# Minibinder edits against the ketol-acid reductoisomerase Rossmann domain

The target was the N-terminal Rossmann domain of ketol-acid reductoisomerase (KARI) from Metallosphaera sedula, an enzyme of branched-chain amino acid biosynthesis.

Target sequence: AKIYTDKDTTLDPMKGKKIAVLGYGSQGRAWALNLRDSGLQVTVGLEREGKSWEQAKADGFTPKKTEDAVKDADVVIFLVPDMAQRLVYRERVQPYLREGMDLVFAHGFNIHYRLIEPPSNVDVYMVAPKGPGPIVRDFYVKGGGVPVLVAVHQNHSGKALEKALAIAKALGGTRAGAIET

The starting design was a helical minibinder of 75 residues: DDEEEEEYLELYRLLMEAGTPAAIILAIIIYDFMEQGHAPRYRRRVIRQAERMLRETDNPVLRAVLRRVLRLARR

Computed backbone of the complex, before any changes:
């Protein structure tokens, strides 16, 4: 399998894109912080104004309710628990899908088993850091990263792989290696 | 079990800092085990990889980490 590193990748596919990170647990926080620190435009979307909402504010975000984050987004990243993703997709994301949007998952369960079946006019891909969220963040801050797996499930734009690799880079993953599966 | 999860996080970090290909592989397997809700097939992979590494390394620091992995995974 080909291993992509920093020299092989660019943030360009994600520059100027409005990225909604849905969920602010350990992975959601790491992703939101790393993507913002890499210069990308990140909005945190959450269902409730609870502890995660307050943590996102403390980290310098202005979180929105999930639906409001999705309405303006070009890229929607699902970092809620797997069991919640189907409901969040159907109730918060699907009504606002536009041609050319990206749906991004941190692992492939719901897409692989077709528990979420997006229309053919969007890109769908996986970016899966192979490490716990606190480590994804901590290694990024120190100039390193954890390895990332990427996989393209739908490639409407023709650029889905490049976009997945841009997110992997923005997470710090191409510092350690991104692997297409 | 927050204490168990934190111990796996520490072990992941130590293995990544050790940085050998085998240690990185074990770290990734531990992460997959955590993400899969401690599913038995992933537990077996953790155990097998740690046991293989104990047979192959003389590094006493790494050996101590591997013994901690096995004690935790075999609980």
């Amino acid at each position: 399998a080909k291993i992509y590193t920093d020299k092989d990748t660019t943030l360009d596919p994600m520059k100027g894109k409005k990225i909604a990170v849905l969920g602010y647990g350990s992975q959601g926080r790491a992703w939101a912080l790393n993507l913002r620190d890499s210069g990308l435009q990140v909005t945190v979307g959450l269902e409730r104004e609870g502890k995660s909402w307050e943590q996102a504010k403390a980290d310098g975000f202005t979180p929105k309710k999930t639906e409001d984050a999705v309405k303006d987004a070009d890229v929607v990243i699902f970092l809620v628990p797997d069991m919640a993703q189907r409901l969040v997709y159907r109730e918060r994301v699907q009504p606002y899908l536009r041609e050319g949007m990206d749906l991004v998952f941190a692992h492939g369960f719901n897409i692989h088993y077709r528990l979420i079946e997006p229309p053919s006019n969007v890109d769908v891909y996986m970016v899966a850091p192979k490490g716990p969220g606190p480590i994804v963040r901590d290694f990024y801050v120190k100039g390193g990263g954890v390895p990332v797996l990427v996989a393209v499930h739908q490639n409407h734009s023709g650029k889905a792989l490049e976009k997945a690799l841009a997110i992997a880079k923005a997470l710090g993953g191409t510092r350690a290696g991104a692997i297409e599966t | 079990d927050d204490e168990e999860e934190e111990e796996y996080l520490e072990l992941y970090r130590l293995l990544m800092e050790a940085g050998t290909p085998a240690a990185i592989i074990l770290a990734i397997i531990i992460y997959d085990f955590m993400e899969q809700g401690h599913a038995p097939r992933y537990r077996r992979r953790v155990i097998r990889q740690a046991e293989r590494m104990l047979r192959e390394t003389d590094n006493p620091v790494l050996r101590a980490v591997l013994r901690r992995v096995l004690r935790l995974a075999r609980r």

The site on the target ran from Pro129 in a strand, through a loop of Lys130, Gly131 and Pro132, to a helix bearing Ile135, Asp138, Phe139 and Lys142. Val146 and Pro147 lay in a loop beyond it. The binder faced this surface with its first two helices.

All structures and outcomes here are computed predictions, with no measured affinities behind them. Each mutant was made from, and compared with, the best design so far, called the baseline.

## Y31F

Against the target, the Y31F mutant was predicted to perform better than the starting design, and it became the baseline. In binder helix 2, Tyr31 had rested against the target's Lys130, Gly131 and Pro132, and Phe31 kept those contacts. The edit removed only a hydroxyl, which may have been costly to hold against the loop without a hydrogen-bond partner, although the contacts alone did not explain the gain.

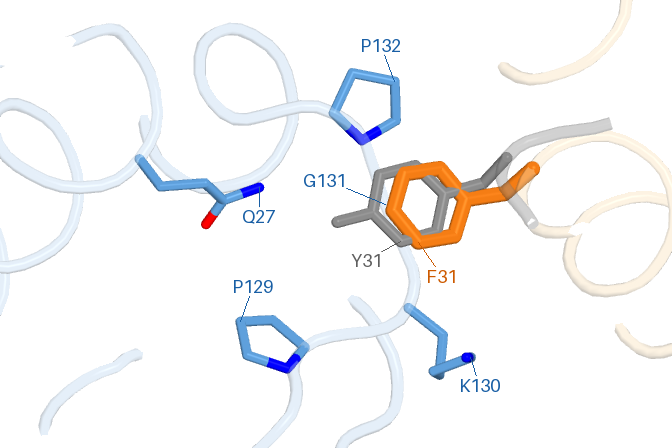
Y31F, with the old side chain in gray, the new one in orange and target residues, including Lys130, Gly131 and Pro132, in blue. In every panel, a dashed line is a polar contact in that particular model; only those that persist from model to model count as bonds in the text.

## M16S

For predicted binding, M16S was harmful, so methionine stayed. From binder helix 1, Met16 had reached both Phe139 and Pro147 on the target, whereas the short, polar serine reached only Pro147.

The binder also shifted. Its Leu9 lost the target's Pro132, its Tyr12 exchanged Gly131 and Pro132 for Phe139, and its Pro21 and Ile24 met the target's Ile3 and Pro147, respectively. The long nonpolar side chain had probably helped hold helix 1 in register.

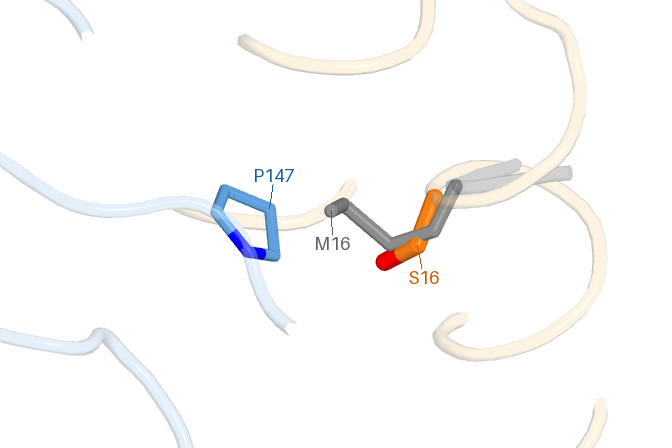
M16S beside target Pro147, with the old binder laid onto the new pose.

## I30V/D32E/F33Y

In the predictions, I30V/D32E/F33Y appeared to boost binding, and all three helix 2 edits were carried forward. The binder's Asp32 had formed a salt bridge with the target's Lys130. Glu32, longer by one methylene, kept the bridge and also packed against the lysine. Binder positions 30 and 33 had no lasting contact with the target before or after. D32E was therefore the most plausible contributor, but it was never tested alone.

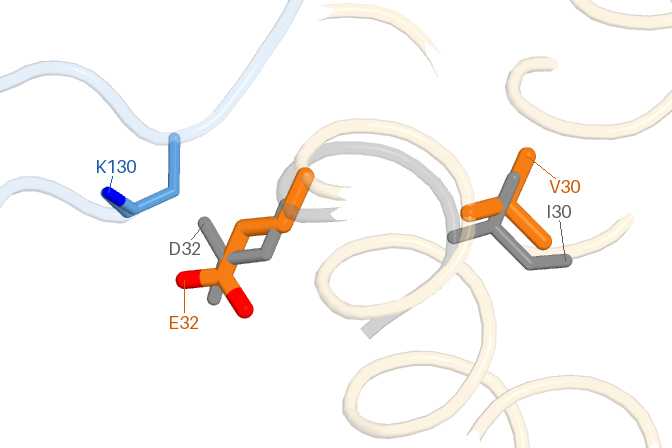
D32E and I30V, shown with target Lys130.

## L9I

The takeaway for L9I was that modelled binding improved, and the edit joined the baseline. In binder helix 1, Leu9 had touched the target's Pro132, while Ile9 touched both Pro132 and Ile135. Moving the branch closer to the backbone apparently suited this small hydrophobic patch. A salt bridge also appeared between the binder's Glu35 and the target's Lys130, so part of the benefit may have been indirect.

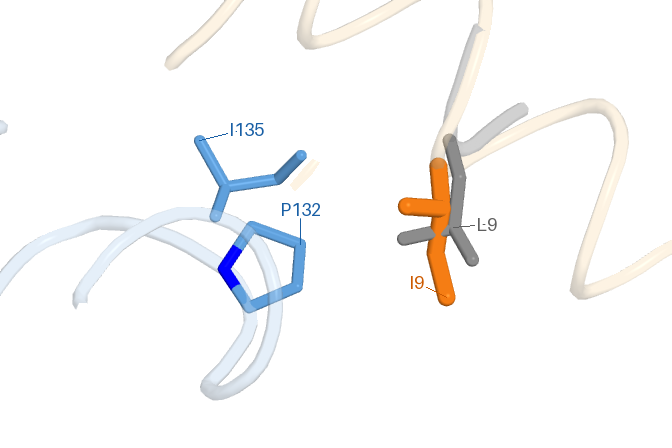
L9I beside target Pro132 and Ile135.

## E17G/F31V/E35Y

The E17G/F31V/E35Y mutant was predicted to perform far worse than the baseline and was dropped. In binder helix 2, Tyr35 lay against the target's Pro132 but gave up the salt bridge to Lys130. Val31 met the same loop residues as Phe31, though with a smaller side chain to cover them. In helix 1, Gly17 lost the glutamate's faint contact with the target's Phe139, and glycine also tends to destabilize helices. Any of these changes could have contributed.

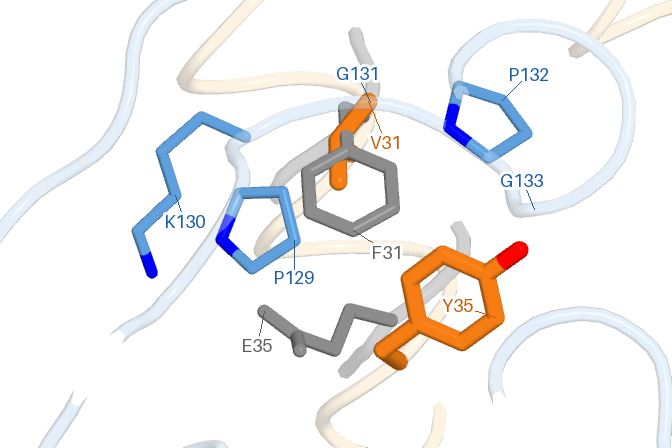
F31V and E35Y against the target stretch from Pro129 to Gly133.

## Y12W/M16K/F31W

For computed binding, Y12W/M16K/F31W was very harmful, and the baseline stood. The binder's Tyr12, in helix 1, had hydrogen-bonded to the backbone of the target's Lys130 and nestled against Lys130, Gly131, Pro132 and Ile135. Binder Met16 and Phe31 had supplied further packing.

The mutant could not be placed reliably on the target, so its contacts were unknown. Two bulky tryptophans may have crowded the loop, and lysine may have been a poor match for the nonpolar surface that methionine had covered.

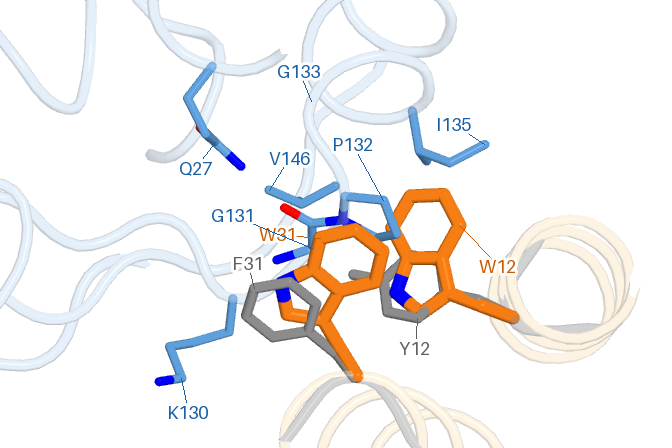
Y12W and F31W laid onto the earlier design's pose, near target residues including Lys130, Gly131, Pro132 and Ile135.

## R13E

As modelled, R13E appeared to compromise binding and was not kept. Arg13 in binder helix 1 had lain across the target's Ile135 and Phe139 and formed a salt bridge with Asp138, despite the nearby positive charge of Lys142. Glu13 preserved the packing and removed that like-charge pairing, but lost the bridge. Complementing Asp138 seemed to matter more than avoiding Lys142.

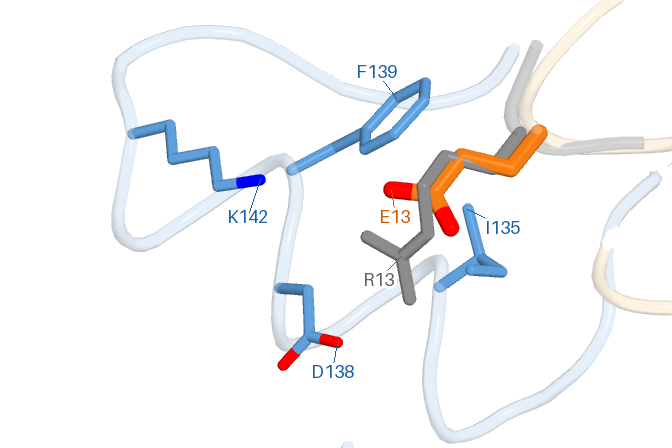
R13E with target Ile135, Asp138, Phe139 and Lys142.

## I9Y/E32Q/M34H

With I9Y/E32Q/M34H, predicted binding deteriorated sharply, and the edits were discarded. The binder's Tyr9 kept contact with the target's Pro132 but met Pro134 in place of Ile135. Neutral Gln32 only grazed the target's Lys130, and the bridge from binder Glu35 vanished too. His34 lost the marginal contact that Met34 had made with the target's Pro132. Losing both acidic partners of Lys130 was a likely cost, though it could not be separated from the altered packing.

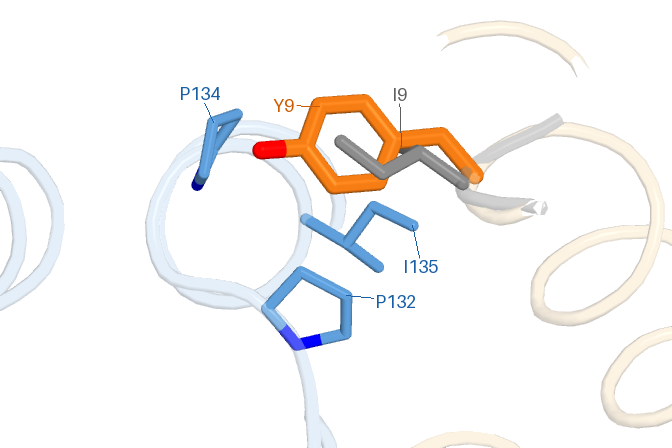
I9Y with target Pro132, Pro134 and Ile135.

## A22E

The A22E mutant was predicted to perform on par with the baseline, which stayed unchanged. Position 22 in binder helix 2 made no persistent contact with the target as either alanine or glutamate, so the added charge presumably had little to act on.

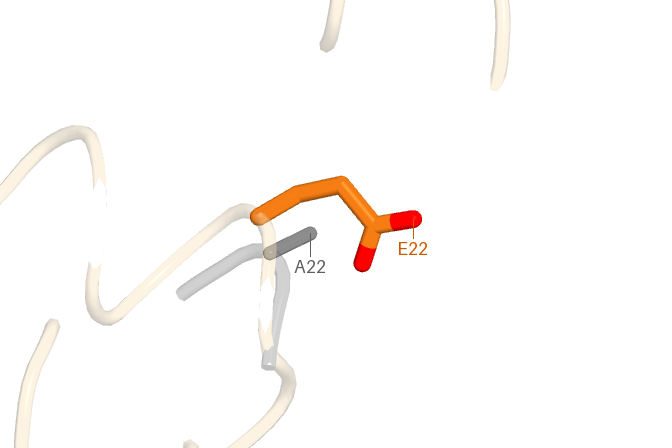
A22E, with no target residue close enough to be drawn.

## Y12V

For expected binding to the target, Y12V was detrimental, and tyrosine was retained. Of the target residues that the binder's Tyr12 had covered, valine reached only Pro132, and the hydrogen bond to the Lys130 backbone was gone. The salt bridge from binder Glu35 was also lost. New contacts from binder Met16 to target Val146 and from binder Glu17 to target Phe139 did not make up the difference. The position seemed to need tyrosine's reach, its hydroxyl or both.

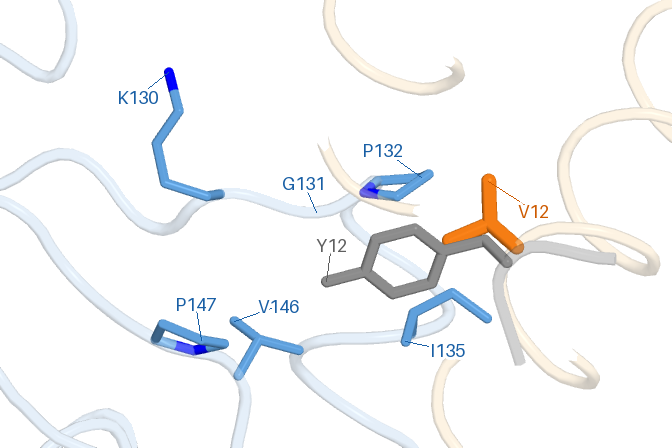
Y12V with target Lys130, Gly131, Pro132, Ile135, Val146 and Pro147.

## V61E

By the computed comparison, V61E appeared to be neutral and was not adopted. The residue sat in binder helix 4, outside the two helices that formed the interface, and neither side chain engaged the target in a sustained way.

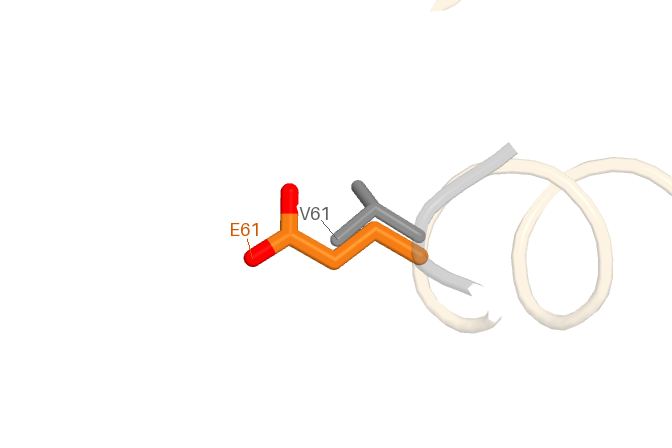
V61E, with no target residue near enough to show.

## I28M

The result for I28M was that predicted binding deteriorated, so isoleucine remained. Both residues, in binder helix 2, pressed against the target's Lys130, but the mutant lost the salt bridge between that lysine and binder Glu35. The stiffer, branched isoleucine may have held the lysine in a better position for its acidic partners than flexible methionine could.

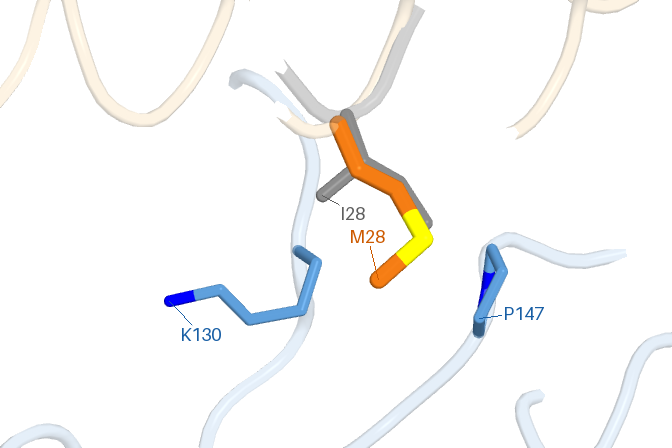
I28M with target Lys130 and Pro147.

## T20G

The T20G mutant performed about as well as the baseline in the predictions and was not carried forward. Neither threonine nor glycine kept up any contact with the target from this binder loop. Loops generally accommodate glycine more readily than helices do, which may explain the tolerance.

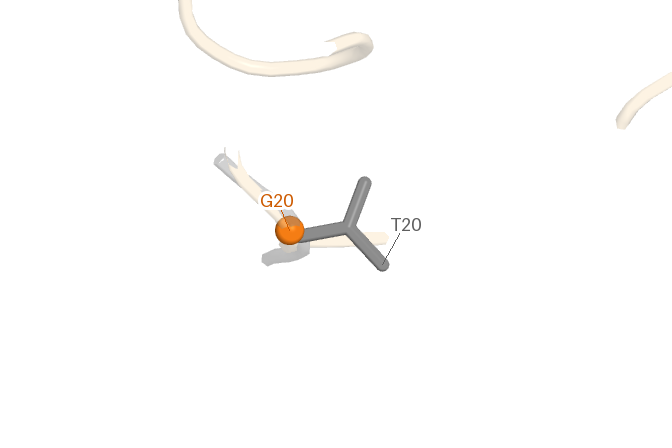
T20G, with no target residue within drawing distance.

## I25A

For modelled binding, I25A was inconsequential, and the baseline was left as it was. Although position 25 belonged to binder helix 2, neither isoleucine nor alanine made a stable contact with the target, so trimming the side chain apparently took nothing from the interface.

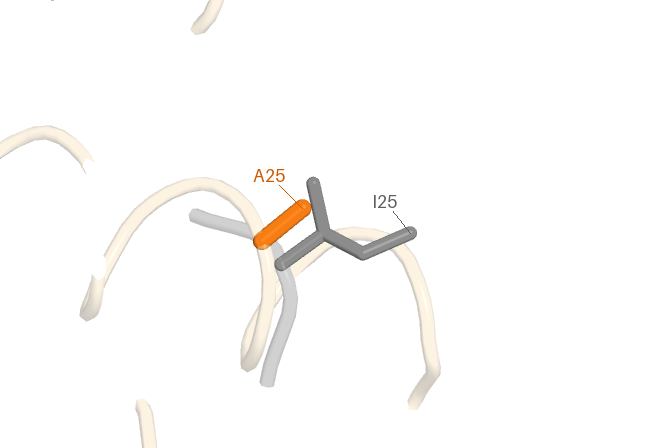
I25A, with no target residue close enough to appear.

## I9A/Y12R/I24L

In the predictions, I9A/Y12R/I24L appeared to compromise binding severely, and it was set aside. No dependable binding pose emerged, so any explanation rested on the old contacts. The binder's Ile9 and Tyr12 had together covered the target's Pro132 and Ile135, while its Ile24 had no regular partner on the target. Shrinking one side chain and replacing its aromatic neighbor with a charged one probably undermined that patch, but the individual effects were not resolved.

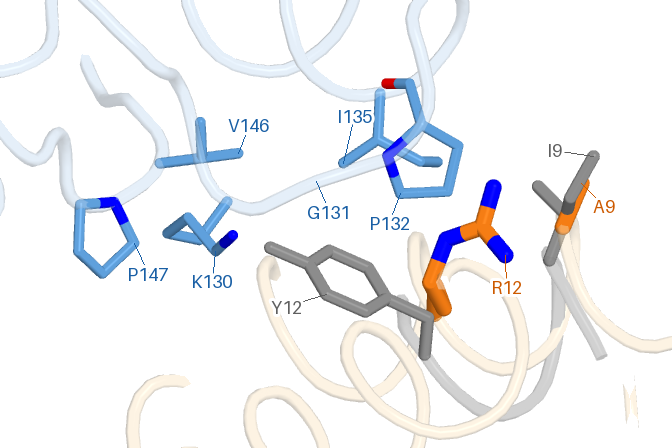
Y12R and I9A laid onto the earlier design's pose, near target residues including Lys130, Pro132 and Ile135.

## The final design and what the target favored

The best design carried L9I/I30V/Y31F/D32E/F33Y. Its predicted binding was far better than that of the starting design, and its interface was modelled with confidence.

Final sequence: DDEEEEEYIELYRLLMEAGTPAAIILAIIVFEYMEQGHAPRYRRRVIRQAERMLRETDNPVLRAVLRRVLRLARR

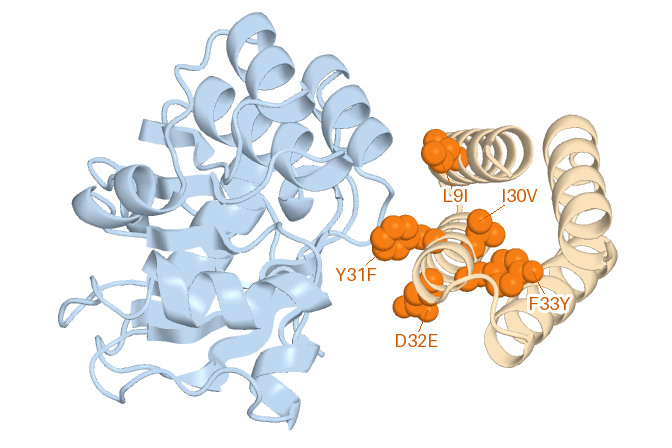
The whole final complex, with the target in pale blue, the binder in pale orange and the side chains that differ from the start as orange spheres.

On binder helix 1, the predictions favored a branched hydrophobic Ile9 over the target's Pro132 and Ile135, and an aromatic Tyr12 that covered the loop and hydrogen-bonded to the Lys130 backbone. They also favored a positive Arg13 opposite the target's Asp138, and a long nonpolar Met16 spanning its Phe139 and Pro147.

On binder helix 2, the preferred residues surrounded the target's Lys130. Branched Ile28 and the plain aromatic ring of Phe31 supplied packing, while Glu32 and Glu35 supplied negative charge. Support for the two glutamates was less direct, since neither position was edited alone, but the Glu35 bridge disappeared in several mutants that fared worse.

The predictions argued against short side chains at binder positions 12 and 16, an acid at 13 and methionine at 28. The largest predicted losses came from combined edits that changed several interface residues at once. Single edits at positions 20, 22, 25 and 61, off the contact surface, made little difference to computed binding.